# A minibinder against a Streptomyces IPT/TIG domain-containing protein

The surface covered by the binder consisted mainly of β-strands and an adjoining loop, with small and hydrophobic side chains interspersed with threonines and accessible backbone groups. It belonged to an IPT/TIG domain-containing protein from an unclassified Streptomyces, and the sequence used may represent only one domain. The binder was a helical miniprotein of 65 residues.

Target sequence: MPASHPAGDARDTPCSHGTRTTHGPTHHYTYLAVPAVSSLNPSSGPALGGTAVTLTGSGLTYADEVRFGSVPVPFTAVSDTQIIAVAPAGVPGTVTVVVRTPAGTASGIPYQYVT

Starting binder: SSFKEKLEEVIRRADEAGSKEELVELYAKIMGPYNSKGFVEYFRSMPSKEDVIEQLKSMLKALDS

This is the structural model for those sequences.
């Protein structure tokens, strides 16, 4: 529902949401907010990879890519607030974990590869 | 049923698979749409059925946290 635009529904951006306008979808862009990840559990694991990591956040239902650093990983969205992913092999140190959906890309959150 | 219930079913039925390849097929069948996003390829890259089973169990444990 939420009425994030109390006046004038000027949804004229051509997007993929399907709409009453020729310029794009009219779905409420407030409901299509950029996804966010608030925590990783665990937030570290072996550089050899294989750790199952729970990403907790919001807007995750339609995630289409999860990366640890530059490496795309197997994952599934369990709910709008939870993704399970498997950390790949990586370079010791800290990488940024990123989630992409059609609505945008979540700000990165650190994951530490340990030896 | 939910992702968790389907994952539990795969783990419970893993003994029906006589090989890693059979287990991956069972996973794909049970998980259905949840099978997207690289898991089948990932499991096929693993050394053994037992490694896949351990990975499945670790994923289930991660859901409980």
């Amino acid at each position: 529902m939420p009425a994030s635009h109390p006046a004038g529904d000027a949804r004229d951006t051509p997007c993929s949401h399907g709409t009453r306008t020729t310029h794009g979808p009219t779905h409420h862009y407030t409901y299509l907010a950029v996804p966010a990840v608030s925590s990783l559990n665990p937030s570290s694991g072996p550089a050899l990879g294989g750790t199952a990591v729970t990403l907790t956040g919001s807007g995750l239902t339609y995630a289409d890519e999860v990366r640890f650093g530059s490496v795309p990983v197997p994952f599934t969205a369990v709910s709008d607030t939870q993704i399970i992913a498997v950390a790949p092999a990586g370079v010791p140190g800290t990488v940024t974990v990123v989630v992409r959906t059609p609505a945008g890309t979540a700000s990165g959150i650190p994951y530490q590869y340990v030896t | 049923s939910s992702f968790k219930e389907k994952l539990e079913e795969v783990i419970r039925r893993a003994d029906e698979a006589g090989s890693k390849e059979e287990l991956v097929e069972l996973y794909a069948k049970i998980m259905g749409p949840y099978n997207s996003k690289g898991f089948v390829e990932y499991f096929r890259s693993m050394p053994s059925k037992e490694d896949v089973i351990e990975q499945l169990k670790s994923m289930l444990k991660a859901l409980d946290s």

All structures and binding changes described here were computed, and none was measured in the laboratory.

In the starting model, the binder's Phe3, in helix 1, rested on target Thr76 and Val78. From helix 3, Lys37, Phe39 and Tyr42 covered target Pro74, Phe75, Thr76 and Val86. From helix 4, Gln55, Met59, Ala62 and Leu63 reached target Gly50, Ala52, Thr54, Val78, Ile84 and Val86. Each variant was made from the best design so far, called the parent, and compared with it. Replacements always refer to the binder.

## Helix 3 at target Pro74 to Thr76

The first variant replaced Phe39 with Ser. Relative to the parent, its predicted affinity was far lower. The phenylalanine ring in helix 3 had lain across target Pro74, Phe75 and Thr76, whereas the variant could not be placed on the target with confidence. Serine is short and polar, so the likely cost was the loss of nonpolar cover over this patch.

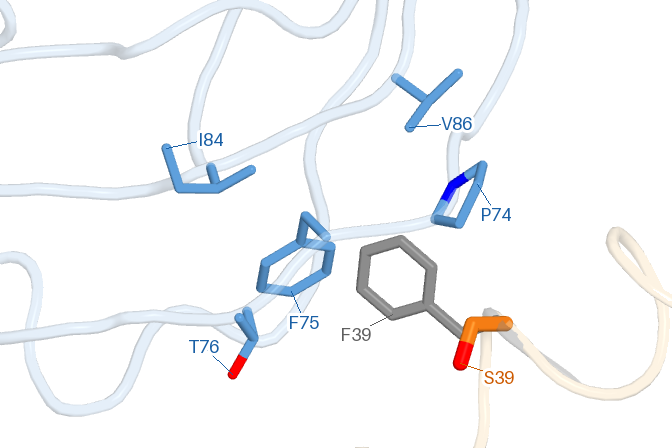
Phe39 to Ser is overlaid on the parent's pose near target Pro74, Phe75 and Thr76, with the old side chain in gray, the new one in orange and target residues in blue. Dashes in these pictures mark polar contacts in a single prediction; some don't hold up in repeat predictions, and the text doesn't count them.

In the same parent, Phe39 to Gly together with Ala62 to Ser sharply reduced predicted binding. Again no reliable pose emerged. Glycine removed the side chain at 39 altogether and tends to destabilize helices. Ala62, in helix 4, had touched target Ala52 and hydrogen-bonded through its backbone to target Thr54. The preceding variant suggested that losing Phe39 could account for the drop, leaving the effect of Ser62 unknown.

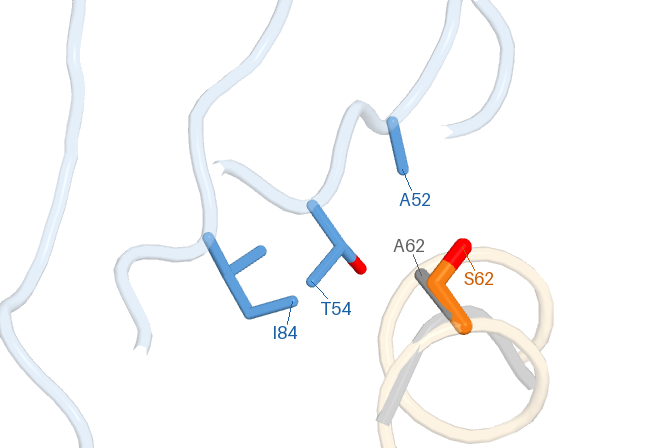
Ala62 to Ser is overlaid on the parent's pose beside target Ala52, Thr54 and Ile84.

## Helix 1 at target Thr76 and Val78

For Phe3 to Met, the computed affinity went up, and this variant became the parent. Methionine lay against target Thr76 and Val78, just as phenylalanine had, so the contacts did not explain the gain. A flexible hydrophobic chain may have fitted these two branched side chains more closely than a rigid ring.

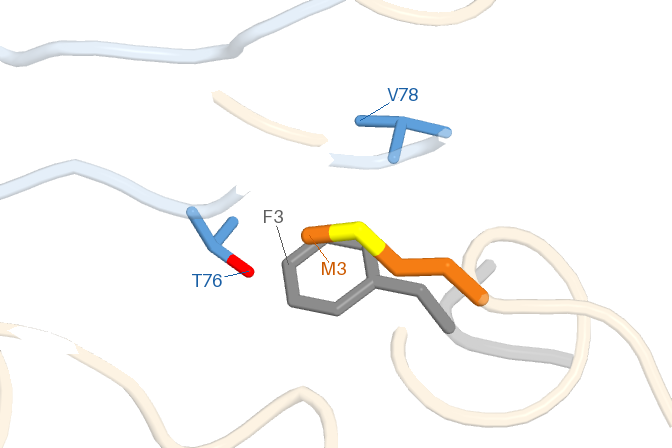
Phe3 to Met is shown against target Thr76 and Val78.

Met3 to Gln with Lys37 to Glu made predicted binding weaker. Gln3 stayed against target Val78 and hydrogen-bonded to the backbone of target Ala77, but no longer rested on Thr76. Lys37 had leaned on target Phe75 and shared a backbone hydrogen bond with it, while Glu37 made no lasting contact. The binder's Tyr34 also gained a hydrogen bond to the backbone of target Thr61. The new polar contacts apparently did not offset the losses, though neither replacement could be blamed individually.

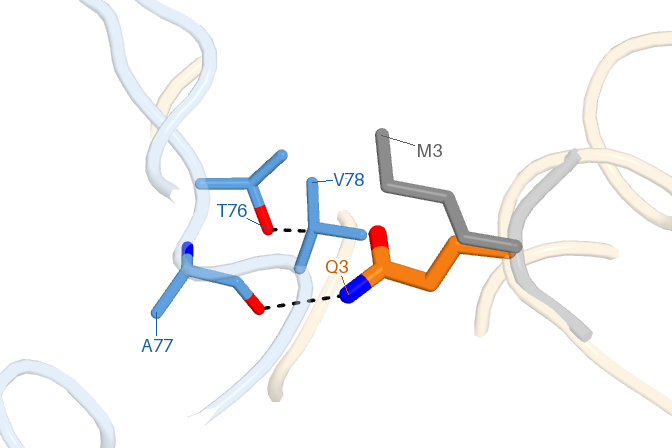
Met3 to Gln is shown with target Thr76, Ala77 and Val78.

## Position 55 and the loop before helix 3

The next variant changed Gln55 to Leu, and its expected affinity fell below the parent's. From helix 4, glutamine had both touched target Val86 and hydrogen-bonded to the backbone of target Gly50. Leucine kept the Val86 contact but had no polar group to offer Gly50, which suggested that the hydrogen bond mattered.

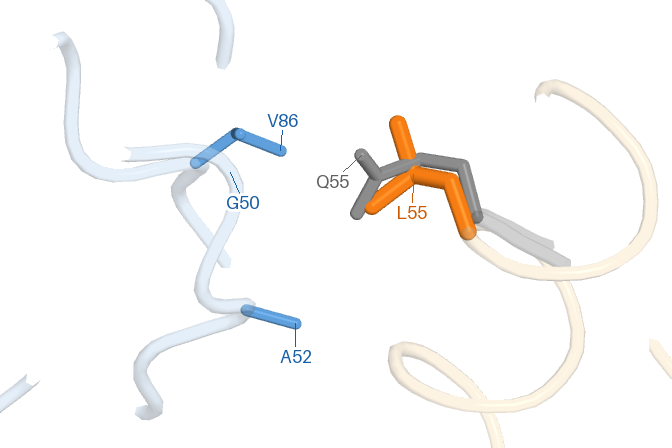
Gln55 to Leu is shown near target Gly50, Ala52 and Val86.

In this binder, Tyr34 to Asp left predicted binding about the same, and the parent was retained. Tyr34, in the loop before helix 3, had a backbone hydrogen bond to target Thr76. Asp34 had no persistent contact, and the binder's Lys37 also came away from target Phy75's side chain and backbone. These contacts therefore seemed dispensable, at least in this design.

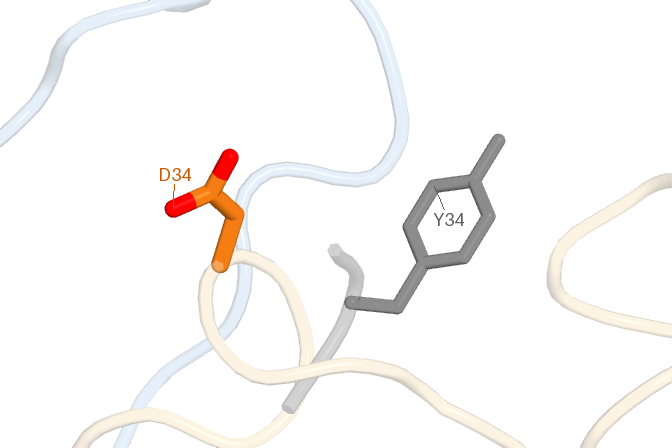
Tyr34 to Asp is shown with the parent overlaid on the new pose, with no target residue near enough to be drawn.

With Gln55 replaced by Thr, the computed affinity went down. Threonine only grazed target Val86 and made no hydrogen bond to target Gly50. Its hydroxyl sits close to the helix backbone, so it probably lacked glutamine's reach. Polarity alone did not appear sufficient here.

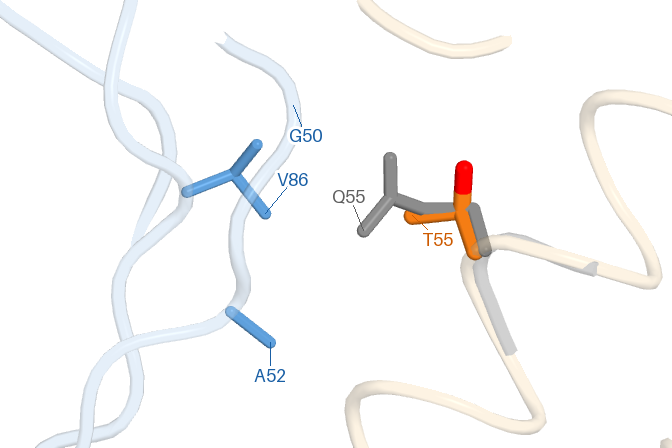
Gln55 to Thr is shown near target Gly50, Ala52 and Val86.

Combining Gln55 to Leu with Ser58 to Leu made predicted binding much weaker. Leu55 again kept target Val86 and gave up the bond to target Gly50. Ser58, a turn along helix 4, had only brushed target Ala52, and Leu58 made similarly marginal contact with Gly50 and Ala52. Because the drop exceeded that for Leu55 alone, Leu58 probably added a cost, although its contacts did not show why.

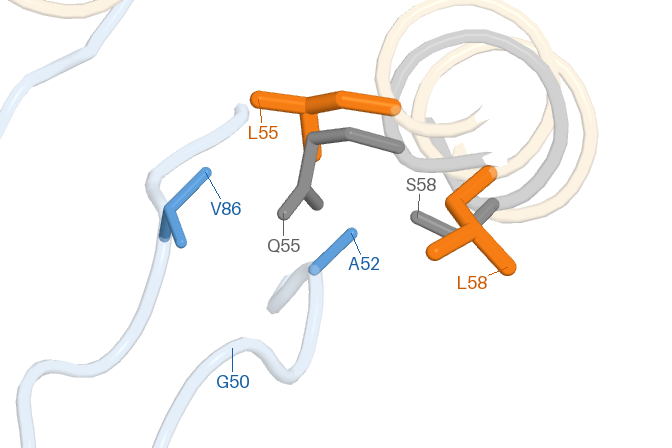
Gln55 to Leu and Ser58 to Leu are shown with target Gly50, Ala52 and Val86.

## The end of helix 4 and the contacts around target Phe75

Another variant paired Gly38 to Asn with Ala62 to Ser. Compared with the parent, its modelled affinity was lowered. In helix 3, Gly38 had scarcely reached target Pro74, whereas Asn38 lay against target Phe75 and hydrogen-bonded to its backbone. The neighboring Lys37 lost its own contacts with Phe75.

Ser62 kept alanine's contacts with target Ala52 and Thr54, and added a side-chain hydrogen bond to Thr54 and a backbone one to target Asn41. The binder's Met59 also settled against Ala52. These additions did not explain the decline. One possibility was that the polar groups gave up bonds to water for no better partners at the interface.

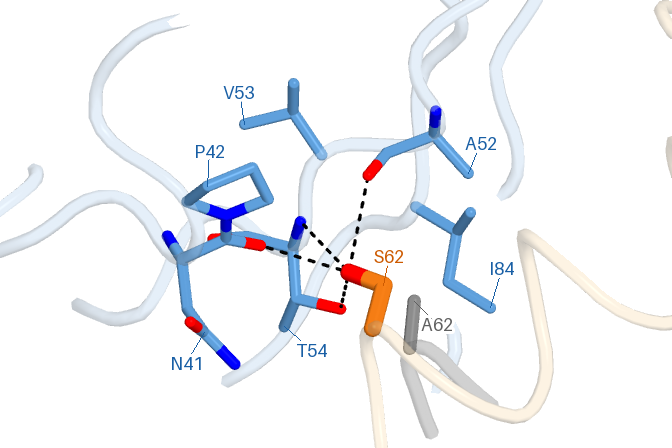
Ala62 to Ser is shown among target Asn41, Ala52, Thr54 and Ile84.

Ser36 to Leu together with Leu63 to Arg reduced predicted binding. The loop residue Ser36 had made glancing contact with target Phe75 and Thr76, which Leu36 did not maintain. In helix 4, Arg63 lay on target Val78 and Ile84 as leucine had. Placing a charge beside these hydrophobic residues was a plausible cost, but its effect could not be separated from the loop change.

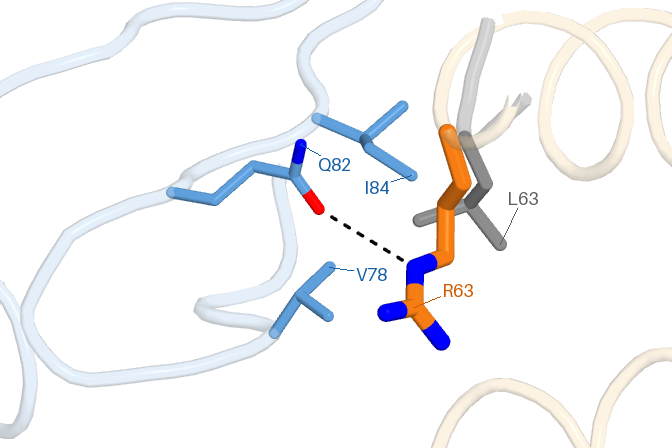
Leu63 to Arg is shown against target Val78, Gln82 and Ile84.

For Tyr34 to His with Ser36 to Pro, the computed affinity declined. Neither new residue held a contact, so the loop lost the backbone bond from position 34 to target Thr76 and the light touch of position 36 on target Phe75 and Thr76. Asp34 had shed the same bond with little effect, which cast suspicion on proline and its restriction of the loop backbone. That remained an inference, since neither replacement was tried alone.

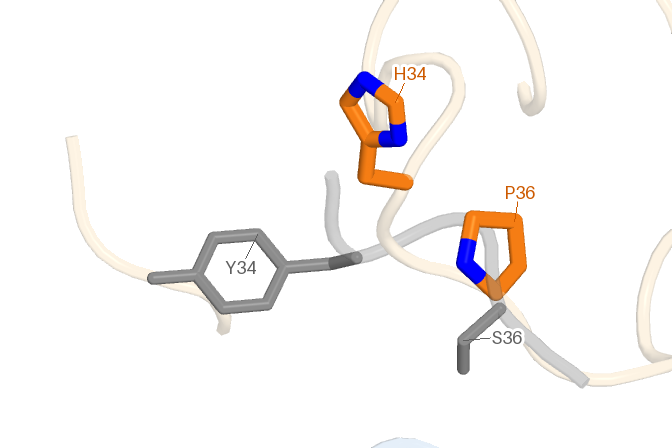
Tyr34 to His and Ser36 to Pro are shown with the parent overlaid on the new pose, with no target residue close enough to appear.

## Helices 3 and 4 between target Phe75 and Gly50

Lys37 to Leu with Gln55 to Ser made predicted binding far weaker. Leu37 preserved both the packing and the backbone hydrogen bond with target Phe75, and additionally touched target Asp64. Ser55 lost hold of both target Gly50 and Val86, and the binder's Met59 slipped off target Ile84. The visible losses lay along helix 4, consistent with the earlier results at position 55, though Leu37 may have contributed.

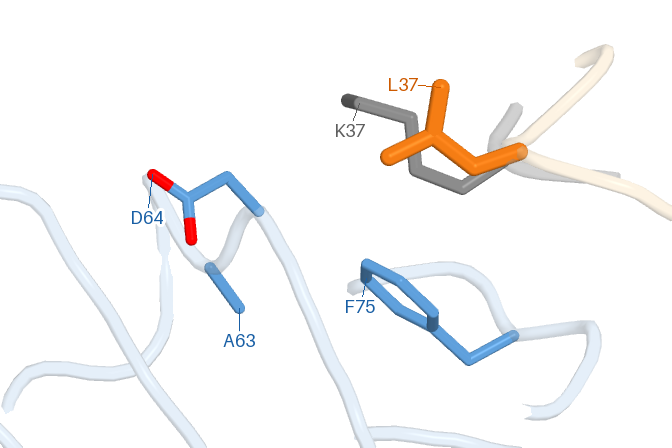
Lys37 to Leu is shown near target Ala63, Asp64 and Phe75.

A further variant carried Tyr34 to Val and Gln55 to Tyr, and its expected affinity was lower than the parent's. Val34 lost the backbone bond to target Thr76 and only skimmed that residue. Tyr55 hydrogen-bonded to the backbones of target Gly50 and Ala52 and packed against both, as well as Val86. Meanwhile, the binder's Lys37 left target Phe75, and its Phe39 moved off target Pro74 and gained contact with Ile84 and Ala85. The bulky tyrosine may have shifted the binder, but Val34 could also have been involved. Keeping a bond to Gly50 was evidently not enough.

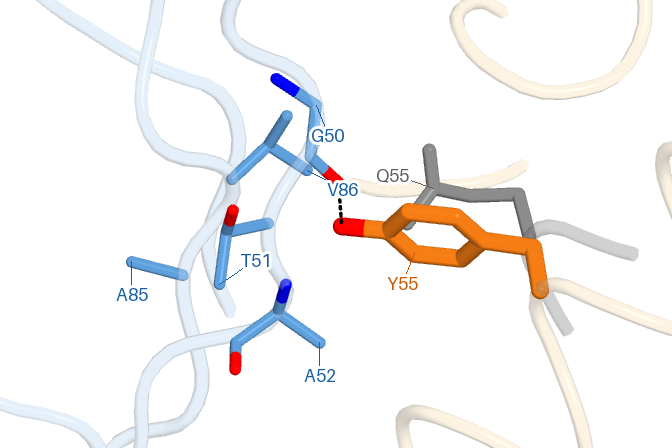
Gln55 to Tyr is shown with target Gly50, Ala52 and Val86.

In the same parent, Phe39 to His greatly reduced predicted binding. Phe39 had covered target Pro74, Phe75, Thr76 and, in this parent, Val86. Histidine stayed on Pro74 and Phe75 and hydrogen-bonded to Thr76, but lost Val86. The binder's Asn35 also formed new hydrogen bonds to the backbones of target Thr61, Ala63 and Ala77. Together with the serine and glycine variants, this suggested that position 39 needed a substantial hydrophobic side chain, for which a polar ring was a poor substitute.

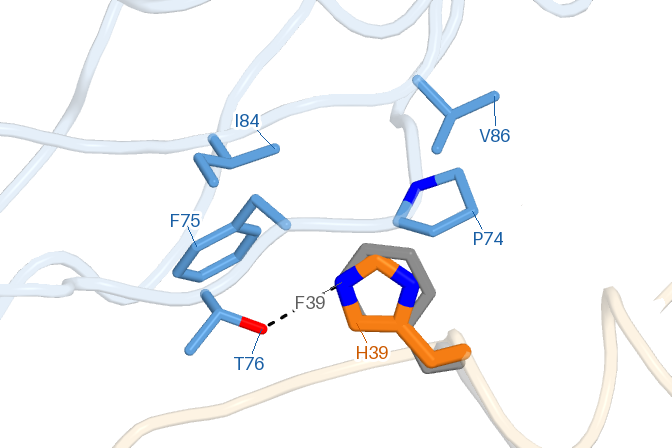
Phe39 to His is shown among target Pro74, Phe75, Thr76 and Val86.

With Gly38 to Asn and Phe39 to Met, the computed affinity rose, and the pair was carried forward as the new parent. Met39 lay on target Pro74, Phe75 and Val86, giving up only Thr76. Asn38 packed against Pro74 and Phe75 and hydrogen-bonded to the Phe75 backbone, while the binder's Lys37 again let go of that residue. The binder's Tyr34 gained contact with target Val78.

Methionine preserved the nonpolar cover, so an aromatic ring did not appear essential. Asn38 had earlier accompanied a predicted loss when paired with Ser62, and the gain here could be credited only to the combination.

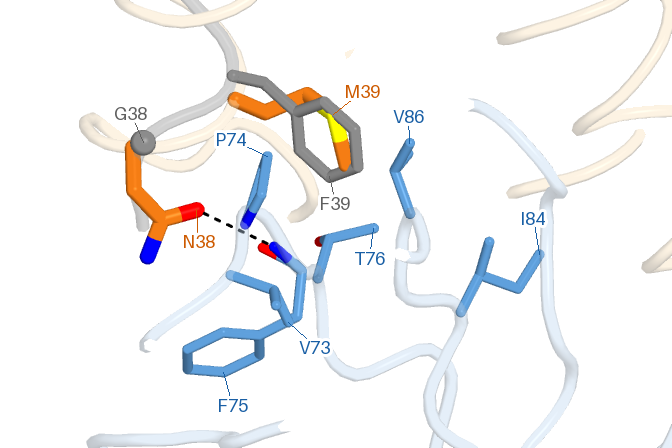
Gly38 to Asn and Phe39 to Met are shown against target Pro74, Phe75, Thr76 and Val86.

## Helix 4 and the C-terminus at target Ala52, Ile84 and Asn41

Leu56 to Met with Ala62 to Val made predicted binding stronger, and this variant became the parent. Position 56 had no steady contact with the target before or after. Val62 lost the backbone bond to target Thr54 but bridged target Ala52 and Ile84, and the binder's terminal Ser65 gained a hydrogen bond to target Asn41. A slightly larger nonpolar side chain filling space at 62 was the simplest explanation, although Met56 might have helped indirectly through the binder's fold.

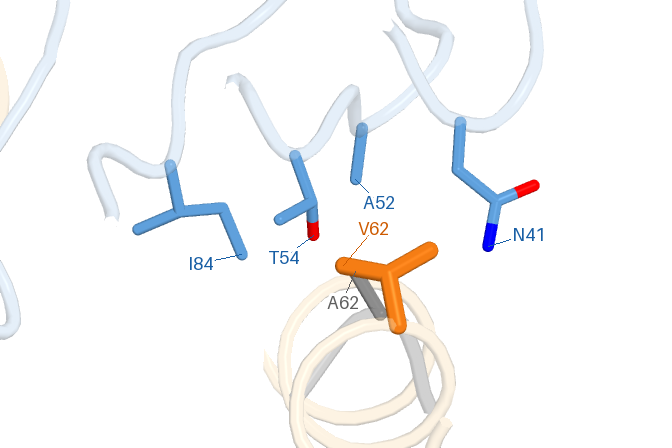
Ala62 to Val is shown with target Asn41, Ala52, Thr54 and Ile84.

The following variant replaced Ser58 with Val and Ser65 with Leu. Relative to the parent, its predicted affinity was much lower. Val58, like serine, only brushed target Ala52. Leu65 lost the hydrogen bond to target Asn41 and found no other partner. Along the same helix, Gln55 lost contact with target Val86 and Met59 with target Ile84, suggesting that helix 4 had loosened. Either replacement could have caused this, but it echoed the earlier result with a hydrophobic residue at 58.

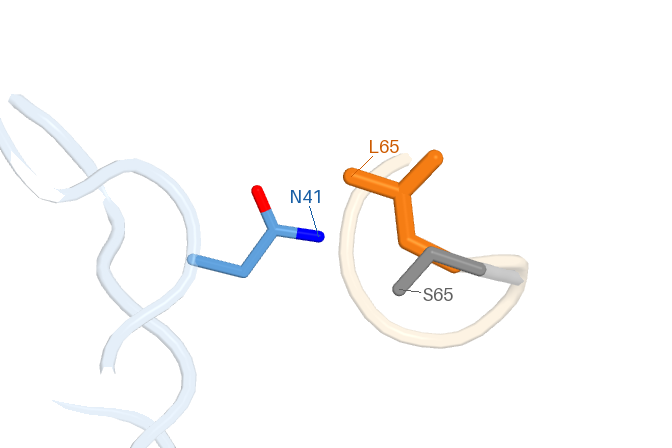
Ser65 to Leu is shown beside target Asn41.

## The resulting design

The best design overall carried Phe3 to Met, Gly38 to Asn, Phe39 to Met, Leu56 to Met and Ala62 to Val. Its predicted binding was far better than that of the starting binder, and its interface was modelled with confidence.

Final binder: SSMKEKLEEVIRRADEAGSKEELVELYAKIMGPYNSKNMVEYFRSMPSKEDVIEQMKSMLKVLDS

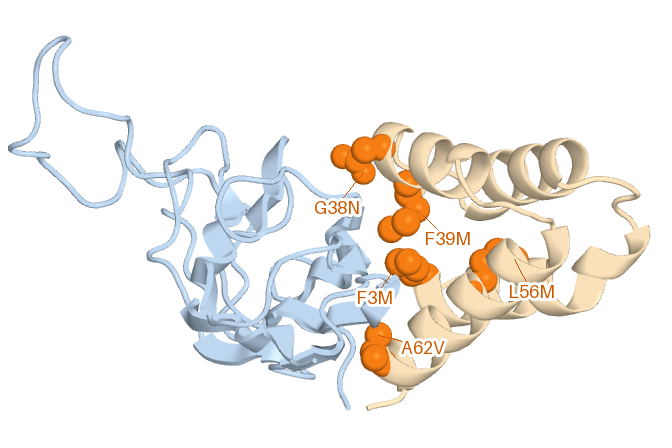
The whole final complex is shown with the target in pale blue, the binder in pale orange and the side chains that differ from the start as orange spheres.

## What this surface wants from a binder

The predictions favored hydrophobic cover over two neighboring patches. On target Pro74, Phe75 and Val86, the binder needed Met or Phe at position 39, with Tyr42 alongside. Ser, Gly and His at 39 all came with large predicted losses. Across target Ala52, Thr76, Val78 and Ile84, the best design used Met3, Met59, Val62 and Leu63. Of these, only Met3 was shown to help on its own, and neither Met59 nor Tyr42 was ever varied.

Polar residues were favored where they could reach a specific partner. The clearest was Gln55, long enough to bond to the backbone of target Gly50 while resting on Val86, and no variant that replaced it matched its parent. Asn38 at the target Phe75 backbone and Ser65 at target Asn41 also belonged to the best design, though neither was tested alone. The contacts of the binder's Tyr34 and Lys37 appeared less important.

On the weaker evidence of paired replacements, the predictions argued against polar or charged side chains at 3, 62 and 63, larger hydrophobic ones at 58 and 65, and Leu or Pro at 36. Extra hydrogen bonds repeatedly accompanied weaker predicted binding, so the models gave no support for trading nonpolar packing to obtain them.